The target is a winged helix-turn-helix domain-containing protein.

Target sequence: MESQKKEILKSLKDGNKLTQIDAFELFKCWRLAARIKNLRDDGHQIHTEIVTLPNKKRIAYYSLIKEAPHEMASIT

Starting antibody Fv, with heavy and light chains each numbered sequentially: VH: QVQLVQSGAEVKKPGASVKVSCKASGYTFTDYFMHWVRQAPGQGLEWMGETEFDDGSTTYNEKFKGKATMTRDTSTSTAYMELSSLRSEDTAVYYCTISERDDYPLIYWGQGTLVTVSS VL: DIVMTQTPLSLSVTPGQPASISCRSSQSSVLDLLSQLFEWYLQKPGQSPKLLIYKVSNRASGVPDRFSGSGSGTDFTLKISRVEAEDVGVYYCFQSSEESLTFGQGTKLEIK

Co-folded model of the target and the binder:
């Protein structure tokens, strides 16, 4: 049994940027913003990018913020 | 056929807490969302929050954060909402309602639970 | 949060006449492309709410074809082509395309 939250997280971990249309087409998820809130509440670092389209509509893209590798300038 | 049966009416004093239950029957739907909606006497409907039944993830209306705690027990197909620090303005009918994973209308509704808080 | 404002708050209608209820959101759901998650519910006296219209214009199962929904952006309308006595109750619009879901304040329909 598979929750929408888990399917969305897997896609974000694969490096995808998701819009609501993507979430509907891929996962039949109508409420991407609500599922993103669930993932943030679980502690996942998710970025929201607002893009203005040529027709003046604004849309949200969601992506996982990957933790940058620890500074490797120290020894090894 | 899905049916939602809620626990019975409650009368509480200010400062107490109450836990309302909502049992789903018909199918085992662990990938659905259980919502809670309140209606104060003579007032409109107000969405309180939702719980994804499979993993227990909850989204609260900000108004009810700290007031309401929503949980579920998948083994009994039962959702719960606990209200803490009751005040007279918490007097209302509380509904549970389910939305399907793929199509987000609130299709199935419980019968409502009247919680009365009297000073 | 998005505020849903219904007008009128109360209707008194002669049977057989049309009725129209407007619902306006305080802002467009511009953060998501689809504002299609917009519903109308009817609460008849003494009953739980019941879905009438989903995704702006789709009638729920068992809803008579005299009910129709329309709208886009911030403006949505429920129309009843010929009001019948069984249509009495309170009508709520509802949006679910944001993180938080909100009802309008309700429109009470009565028979004259």
């Amino acid at each position: 049994m598979e929750s929408q939250k888990k399917e969305i997280l897997k896609s974000l971990k694969d490096g995808n940027k998701l819009t609501q249309i993507d979430a509907f087409e891929l996962f039949k998820c109508w409420r991407l913003a609500a599922r993103i809130k669930n993932l943030r509440d679980d502690g996942h670092q998710i970025h929201t990018e607002i893009v203005t389209l040529p027709n003046k509509k604004r849309i949200a893209y969601y992506s996982l913020i990957k933790e940058a590798p620890h500074e490797m300038a120290s020894i090894t | 056929q899905v049916q939602l049966v809620q626990s019975g009416a409650e009368v509480k004093k200010p400062g107490a807490s109450v836990k309302v239950s909502c049992k789903a029957s018909g199918y085992t739907f662990t990938d659905y969302f259980m919502h809670w909606v309140r209606q104060a006497p003579g007032q409109g409907l107000e969405w309180m929050g939702e719980t994804e039944f499979d993993d227990g993830s909850t989204t609260y209306n900000e108004k009810f954060k700290g007031k309401a705690t929503m949980t579920r027990d998948t083994s009994t197909s039962t959702a719960y909402m606990e209200l803490s620090s009751l005040r007279s303005e918490d007097t209302a009918v509380y509904y549970c309602t389910i939305s399907e994973r793929d199509d987000y209308p609130l299709i199935y509704w419980g019968q409502g639970t009247l919680v009365t808080v009297s000073s | 949060d998005i505020v849903m404002t219904q007008t009128p708050l109360s209707l008194s209608v002669t049977p057989g006449q049309p009725a129209s209820i407007s619902c306006r959101s305080s802002q467009s759901s511009v953060l998501d492309l689809l504002s299609q998650l917009f519903e109308w519910y009817l609460q008849k006296p003494g009953q739980s709410p019941k879905l009438l219209i989903y995704k702006v214009s789709n009638r729920a199962s068992g809803v008579p074809d005299r009910f129709s929904g329309s709208g886009s952006g911030t403006d949505f309308t429920l129309k009843i082509s010929r009001v019948e006595a069984e249509d009495v109750g309170v009508y709520y619009c509802f949006q679910s395309s944001e993180e938080s879901l909100t009802f309008g304040q309700g429109t009470k329909l009565e028979i004259k």

All structures and effects on binding described here come from calculation, not from experiment.

The first candidate carries light L33W, in CDR-L1, where the leucine rests against target I21 and I59. The edit is predicted to be tolerated, with no real gain, and the starting design is kept. The tryptophan spreads over target Q20, I21, F24 and W30, while light L31 picks up target I59 and light L34 loses target I21. There appears to be room for a large ring, although here it may simply trade one set of contacts for another.

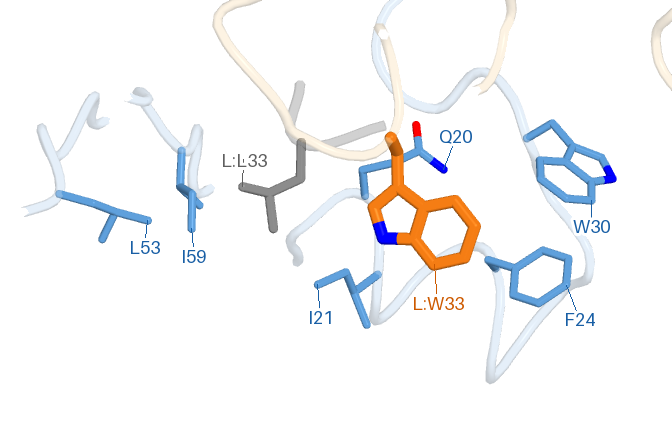
Light L33W near target Q20, I21, F24, W30 and I59, with the old side chain in gray, the new one in orange and target residues in blue. In every panel, a dashed line is a polar contact in that particular model; only those that persist from model to model count as bonds in the text.

Light L31R, in the same loop, replaces a leucine that only grazes target R58 and A60. The calculation finds little difference, and the edit is set aside. The arginine merely brushes target R58, so it probably sits too far out for its charge to matter.

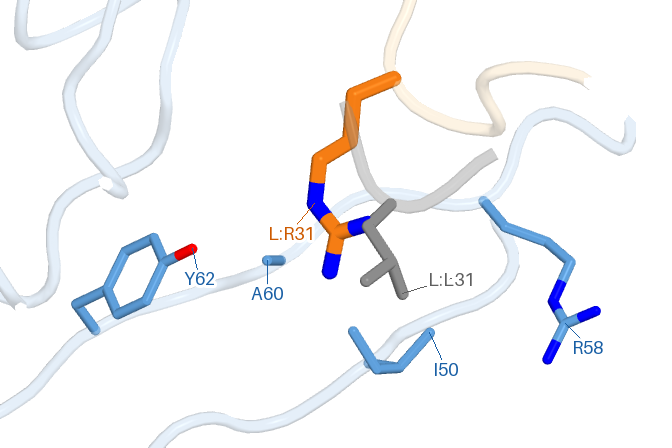
Light L31R near target I50, R58, A60 and Y62, with the old binder superimposed on the new pose.

The next candidate pairs light L33I, at the leucine touching target I21 and I59, with light S96A, at a CDR-L3 serine that skims target R31. The pair is predicted to be neutral and is not kept. The isoleucine lies against target W30 instead, and the alanine remains at the edge of target R31. Light position 33 seems to accept several hydrophobic shapes in this setting.

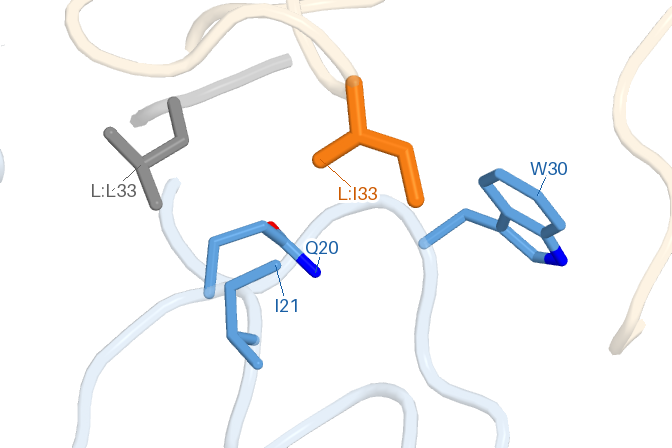
Light L33I near target Q20, I21 and W30, with the old binder superimposed on the new pose.

Heavy E50V and heavy D102P each replace an acid. Heavy E50, in CDR-H2, forms salt bridges with target R31 and R35, and heavy D102, in CDR-H3, hydrogen-bonds through its backbone to target W30. This candidate is predicted to be severely damaging and is dropped. No reliable bound structure emerges. Valine cannot pair with arginine, and proline restricts the backbone and lacks an amide hydrogen, so either edit could be responsible.

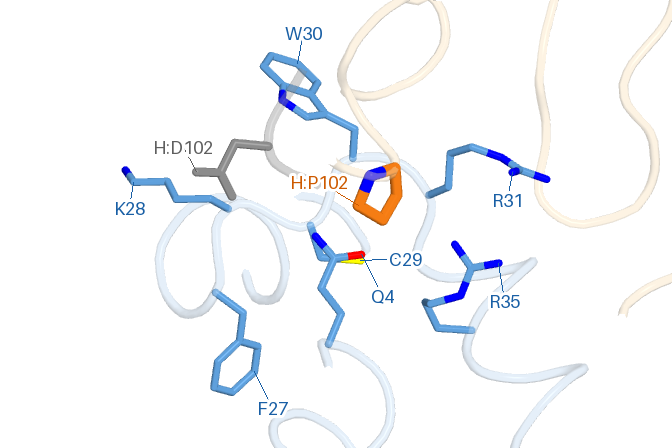
Heavy D102P near target F27, K28, W30 and R31, with the candidate superimposed on the earlier design's pose.

Heavy T59Q comes with light L31W. The threonine, in CDR-H2, touches target K37 and hydrogen-bonds to target N38, while the leucine hardly reaches target R58 and A60. The pair is predicted to be tolerated but brings no benefit, so neither edit is kept. The glutamine holds on to target K37 without the hydrogen bond, and the tryptophan meets target K57. Elsewhere, light L34 gains target F24 and heavy Y104 loses target R31. These gains and losses may roughly cancel.

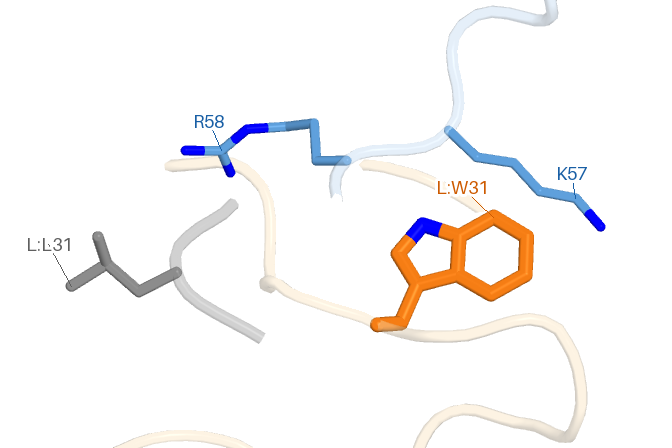
Light L31W near target K57 and R58, with the old binder superimposed on the new pose.

Heavy E50Y changes only the glutamate that bridges target R31 and R35. It is disfavored by the calculation, which cannot place the antibody with confidence, and the glutamate stays. An aromatic ring can stack against arginine, but that is apparently a poor substitute for a negative charge here.

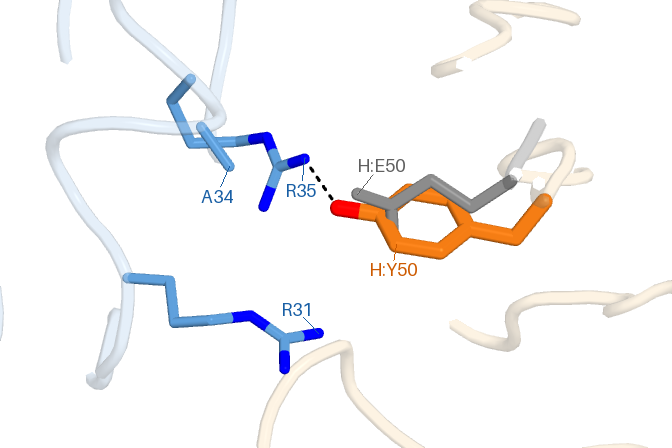
Heavy E50Y near target R31, A34 and R35.

Heavy E50K reverses the charge of that same partner of target R31 and R35. The edit is strongly disfavored by the calculation and is discarded. Again there is no trustworthy model of the complex. A lysine would both remove the salt bridges and bring a positive charge toward two arginines, which could explain why it fares worse than tyrosine.

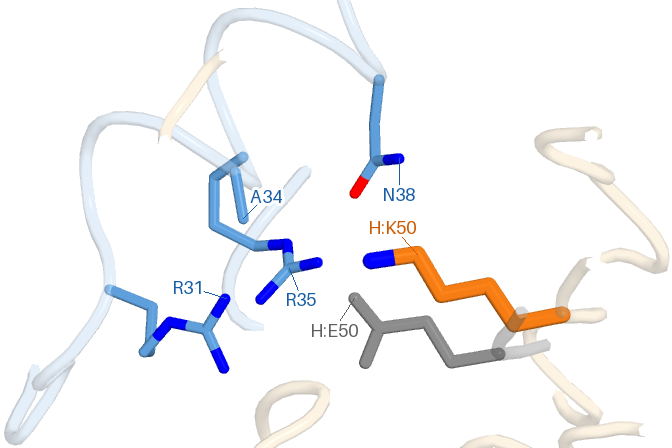
Heavy E50K near target R31, A34, R35 and N38.

Another candidate combines heavy Y104F, at a CDR-H3 tyrosine lying against target W30 and R31, with light L34R, at a CDR-L1 leucine touching target Q20 and I21. The predicted effect is negligible, and the starting design remains the best design so far. The phenylalanine retains only target R31, and the arginine finds no stable partner. Heavy R101 gains a hydrogen bond to the backbone of target F27, and light E98 takes over target A33 from light E99. Neither the tyrosine hydroxyl nor the leucine seems essential in this setting.

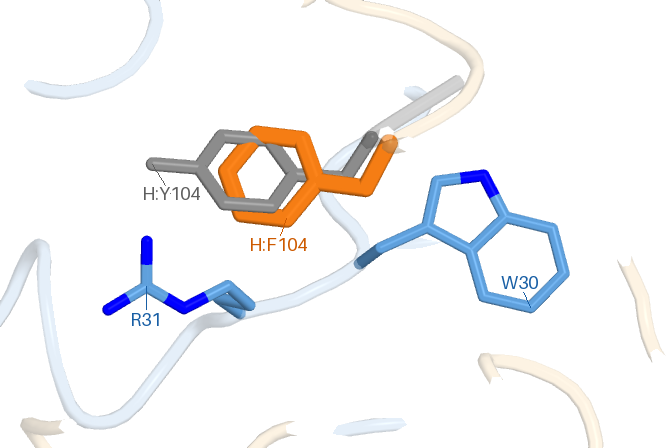
Heavy Y104F near target W30 and R31.

Heavy T59L replaces the threonine that contacts target K37 and hydrogen-bonds to target N38. It is predicted to be highly advantageous, and this candidate becomes the best design so far. The leucine gives up the hydrogen bond but lies against both target A34 and K37. Heavy F33 also reaches target Q4, and heavy E52 hydrogen-bonds to that residue's backbone. An alanine methyl group and the carbon chain of a lysine offer a small nonpolar surface, which probably suits leucine better than the polar threonine or glutamine.

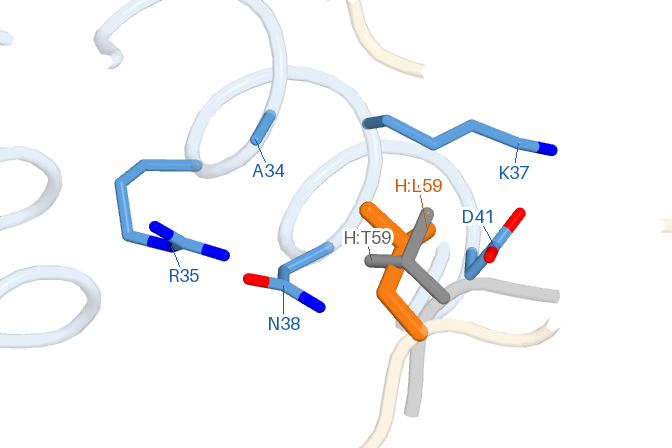
Heavy T59L near target A34, R35, K37, N38 and D41.

On this new background, heavy E50S is paired with heavy S57I. The glutamate bridges target R31 and R35, and the serine, also in CDR-H2, touches and hydrogen-bonds to target K5. The candidate is predicted to be very damaging and is rejected. Its binding geometry is too uncertain to read. Loss of the acid is a likely cause, given the other edits at heavy position 50, but isoleucine also lacks the serine's hydroxyl, and the two effects cannot be separated.

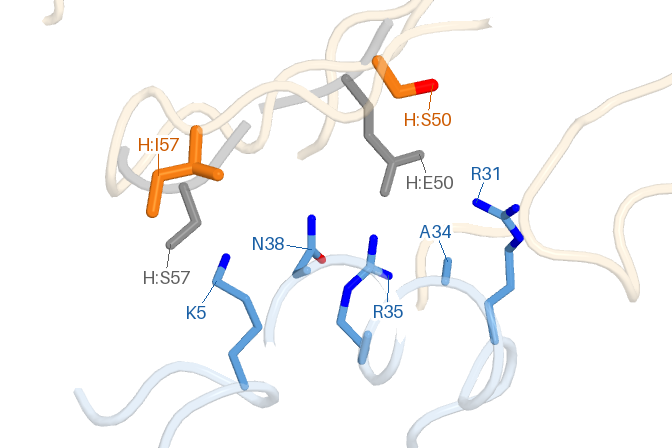
Heavy S57I and heavy E50S near target K5, R31, A34, R35 and N38.

Heavy D54E and light S97G alter two residues at the margins. The CDR-H2 aspartate just reaches target M1 and E2, and the CDR-L3 serine skims target A33. The pair is favored by the calculation, and both edits join heavy T59L in the best design so far. The glutamate lies along target M1, E2 and S3, while the glycine stays at the fringe of target A33. In addition, heavy D31 meets target M1, heavy E52 hydrogen-bonds to the backbone of target K5, and heavy K65 forms a salt bridge with target D41. The longer acid may engage the target's N-terminus more fully, although added flexibility from the glycine could also contribute.

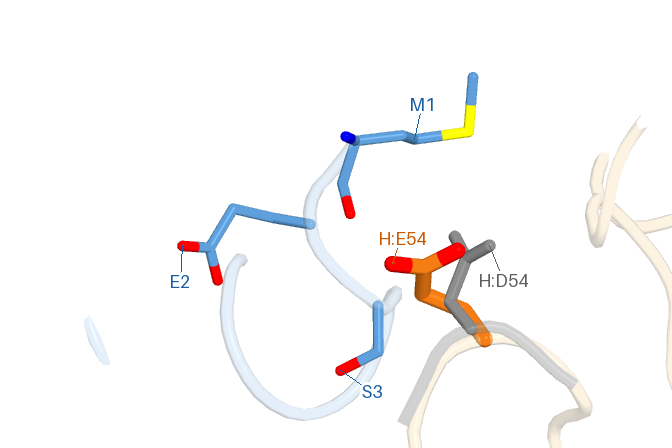
Heavy D54E near target M1, E2 and S3.

The next candidate carries heavy T58S and light L34Y. In the best design so far, the backbone of this CDR-H2 threonine hydrogen-bonds to target N38, and the leucine now rests on target W30. The combination is predicted to be damaging and is not kept. The serine only brushes target N38, and the tyrosine sits against target I21 instead of W30. Either the lost hydrogen bond or the shifted packing could account for the decline.

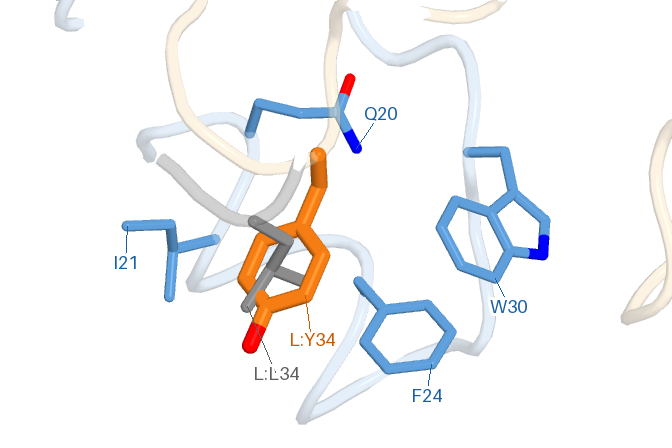
Light L34Y near target Q20, I21, F24 and W30.

Heavy E54M replaces the glutamate along target M1, E2 and S3, and light L37D replaces a CDR-L1 leucine touching target W30. This candidate is disfavored by the calculation and is set aside. The methionine covers the same residues, but the aspartate scarcely reaches target W30. Several other contacts shift, with heavy D55 losing target K6 and heavy R101 losing target M1. A charge in place of a hydrophobic partner for the tryptophan is a plausible cost, though removing the acid at heavy position 54 may matter too.

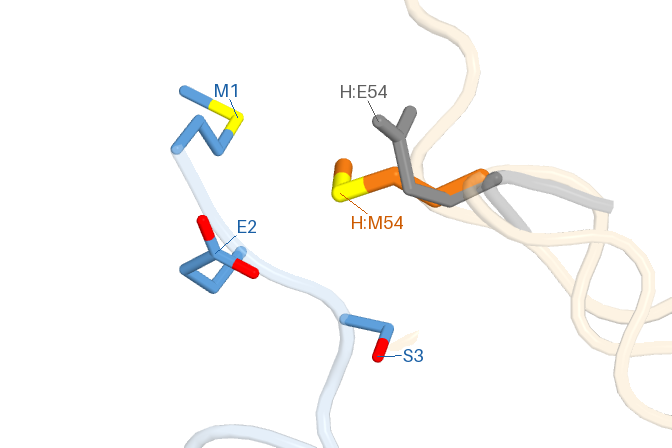
Heavy E54M near target M1, E2 and S3.

Heavy Y104W and light G97F both add bulk, at the tyrosine against target W30 and R31 and at the glycine near target A33. Together they are predicted to be severely damaging, and both are dropped. The tryptophan keeps only target W30, and the phenylalanine makes no lasting contact. The backbones of light E98 and E99 gain hydrogen bonds to target R31, but heavy R101 loses its backbone hydrogen bond to target Q4, and light L33 leaves target I59. One or both rings may push the loops out of their previous fit.

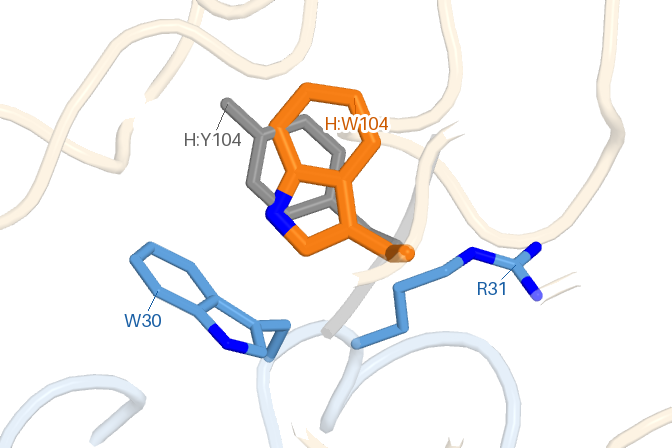
Heavy Y104W near target W30 and R31.

Heavy S57D puts an acid in place of the serine that touches and hydrogen-bonds to target K5. The edit is strongly disfavored by the calculation, and the serine stays. The aspartate does form a salt bridge with target K5. However, heavy E52 loses its contact with target Q4 and its hydrogen bond to the backbone of target K5, and heavy D31 loses target M1. With heavy E52, E54 and D55 already in this loop, another negative charge may unsettle its hold on the N-terminus. A new salt bridge has to be weighed against what it displaces.

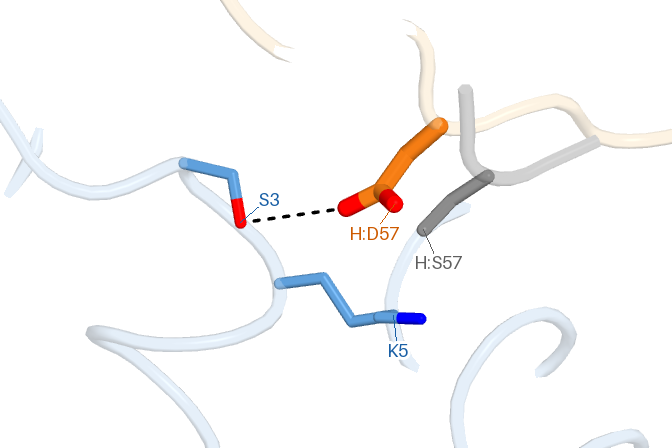
Heavy S57D near target S3 and K5.

Light L33W and light L34Y now come together, replacing the leucine against target I21 and I59 and its neighbor on target W30. The pair is predicted to be advantageous and enters the best design so far. The tryptophan covers target Q20, I21, F24 and W30 and hydrogen-bonds to the backbone of target W30. The tyrosine lies against target R31 and A33, with hydrogen bonds to target Q20 and the backbone of target L32 and A33. Light L31 settles onto target I50 and I59, and heavy D55 trades target K6 for a salt bridge with target K5, while heavy E62 and K65 lose their salt bridges. Neither edit gave an improved candidate earlier, so the rings may help position each other, although the accompanying edits also differ.

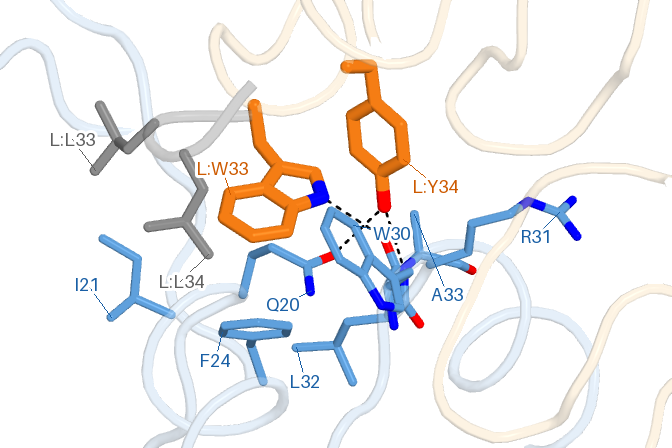
Light L33W and light L34Y near target Q20, I21, F24, W30, R31, L32 and A33, with the old binder superimposed on the new pose.

Light W33I changes only the tryptophan that spans target Q20, I21, F24 and W30. It is predicted to be highly damaging, and the tryptophan is retained. The isoleucine touches just target Q20 and makes no hydrogen bond to target W30. Light Y34 also loses its hydrogen bond to target Q20 and its contact with target R31, and gains elsewhere do not compensate. Isoleucine was tolerated beside light L34, which suggests that the tryptophan matters chiefly when it has the tyrosine to support.

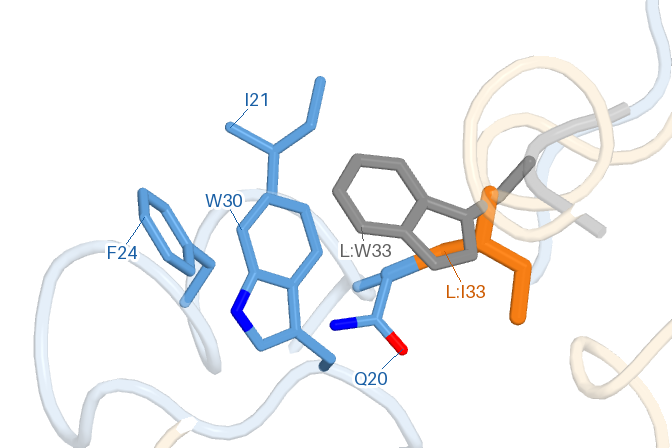
Light W33I near target Q20, I21, F24 and W30.

The best design overall carries heavy D54E and T59L with light L33W, L34Y and S97G. It is strongly favored over the starting design by the calculation, and its interface is predicted with confidence.

Final sequence: VH: QVQLVQSGAEVKKPGASVKVSCKASGYTFTDYFMHWVRQAPGQGLEWMGETEFEDGSTLYNEKFKGKATMTRDTSTSTAYMELSSLRSEDTAVYYCTISERDDYPLIYWGQGTLVTVSS VL: DIVMTQTPLSLSVTPGQPASISCRSSQSSVLDWYSQLFEWYLQKPGQSPKLLIYKVSNRASGVPDRFSGSGSGTDFTLKISRVEAEDVGVYYCFQSGEESLTFGQGTKLEIK

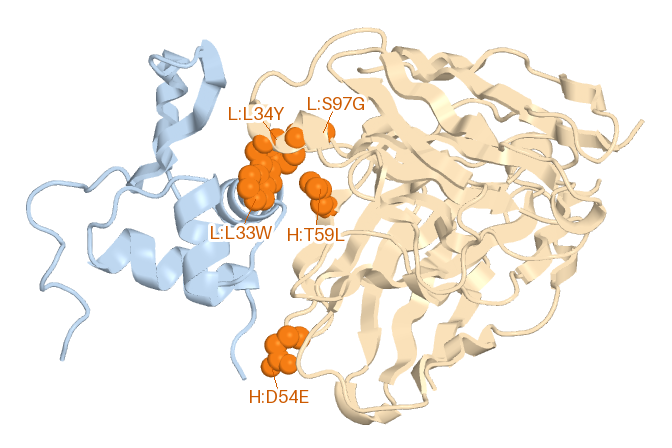
The whole final complex, with the target in pale blue, the binder in pale orange and the side chains that differ from the start as orange spheres.

Against this target, the predictions favor a glutamate at heavy position 50 to pair with target R31 and R35, and a hydrophobic leucine at heavy position 59 against target A34 and K37. The target's N-terminal segment is held in the model by heavy E52, E54, D55, S57 and R101, with serine preferred to aspartate at heavy position 57. Heavy E54 and light G97 are favored as a pair, with their separate contributions unknown. In the light chain, the predictions favor adjacent aromatics that can also donate hydrogen bonds: W33 over target I21, F24 and W30, and Y34 beside target R31 and A33. Heavy Y104 and light L37 add further packing around target W30.

The predictions argue against removing or reversing the charge at heavy position 50, adding an acid at heavy position 57, or shrinking light W33 once light Y34 is present. Proline at heavy position 102, aspartate at light position 37, and larger rings at heavy position 104 or light position 97 also warrant caution, although each is disfavored only in combination with another edit.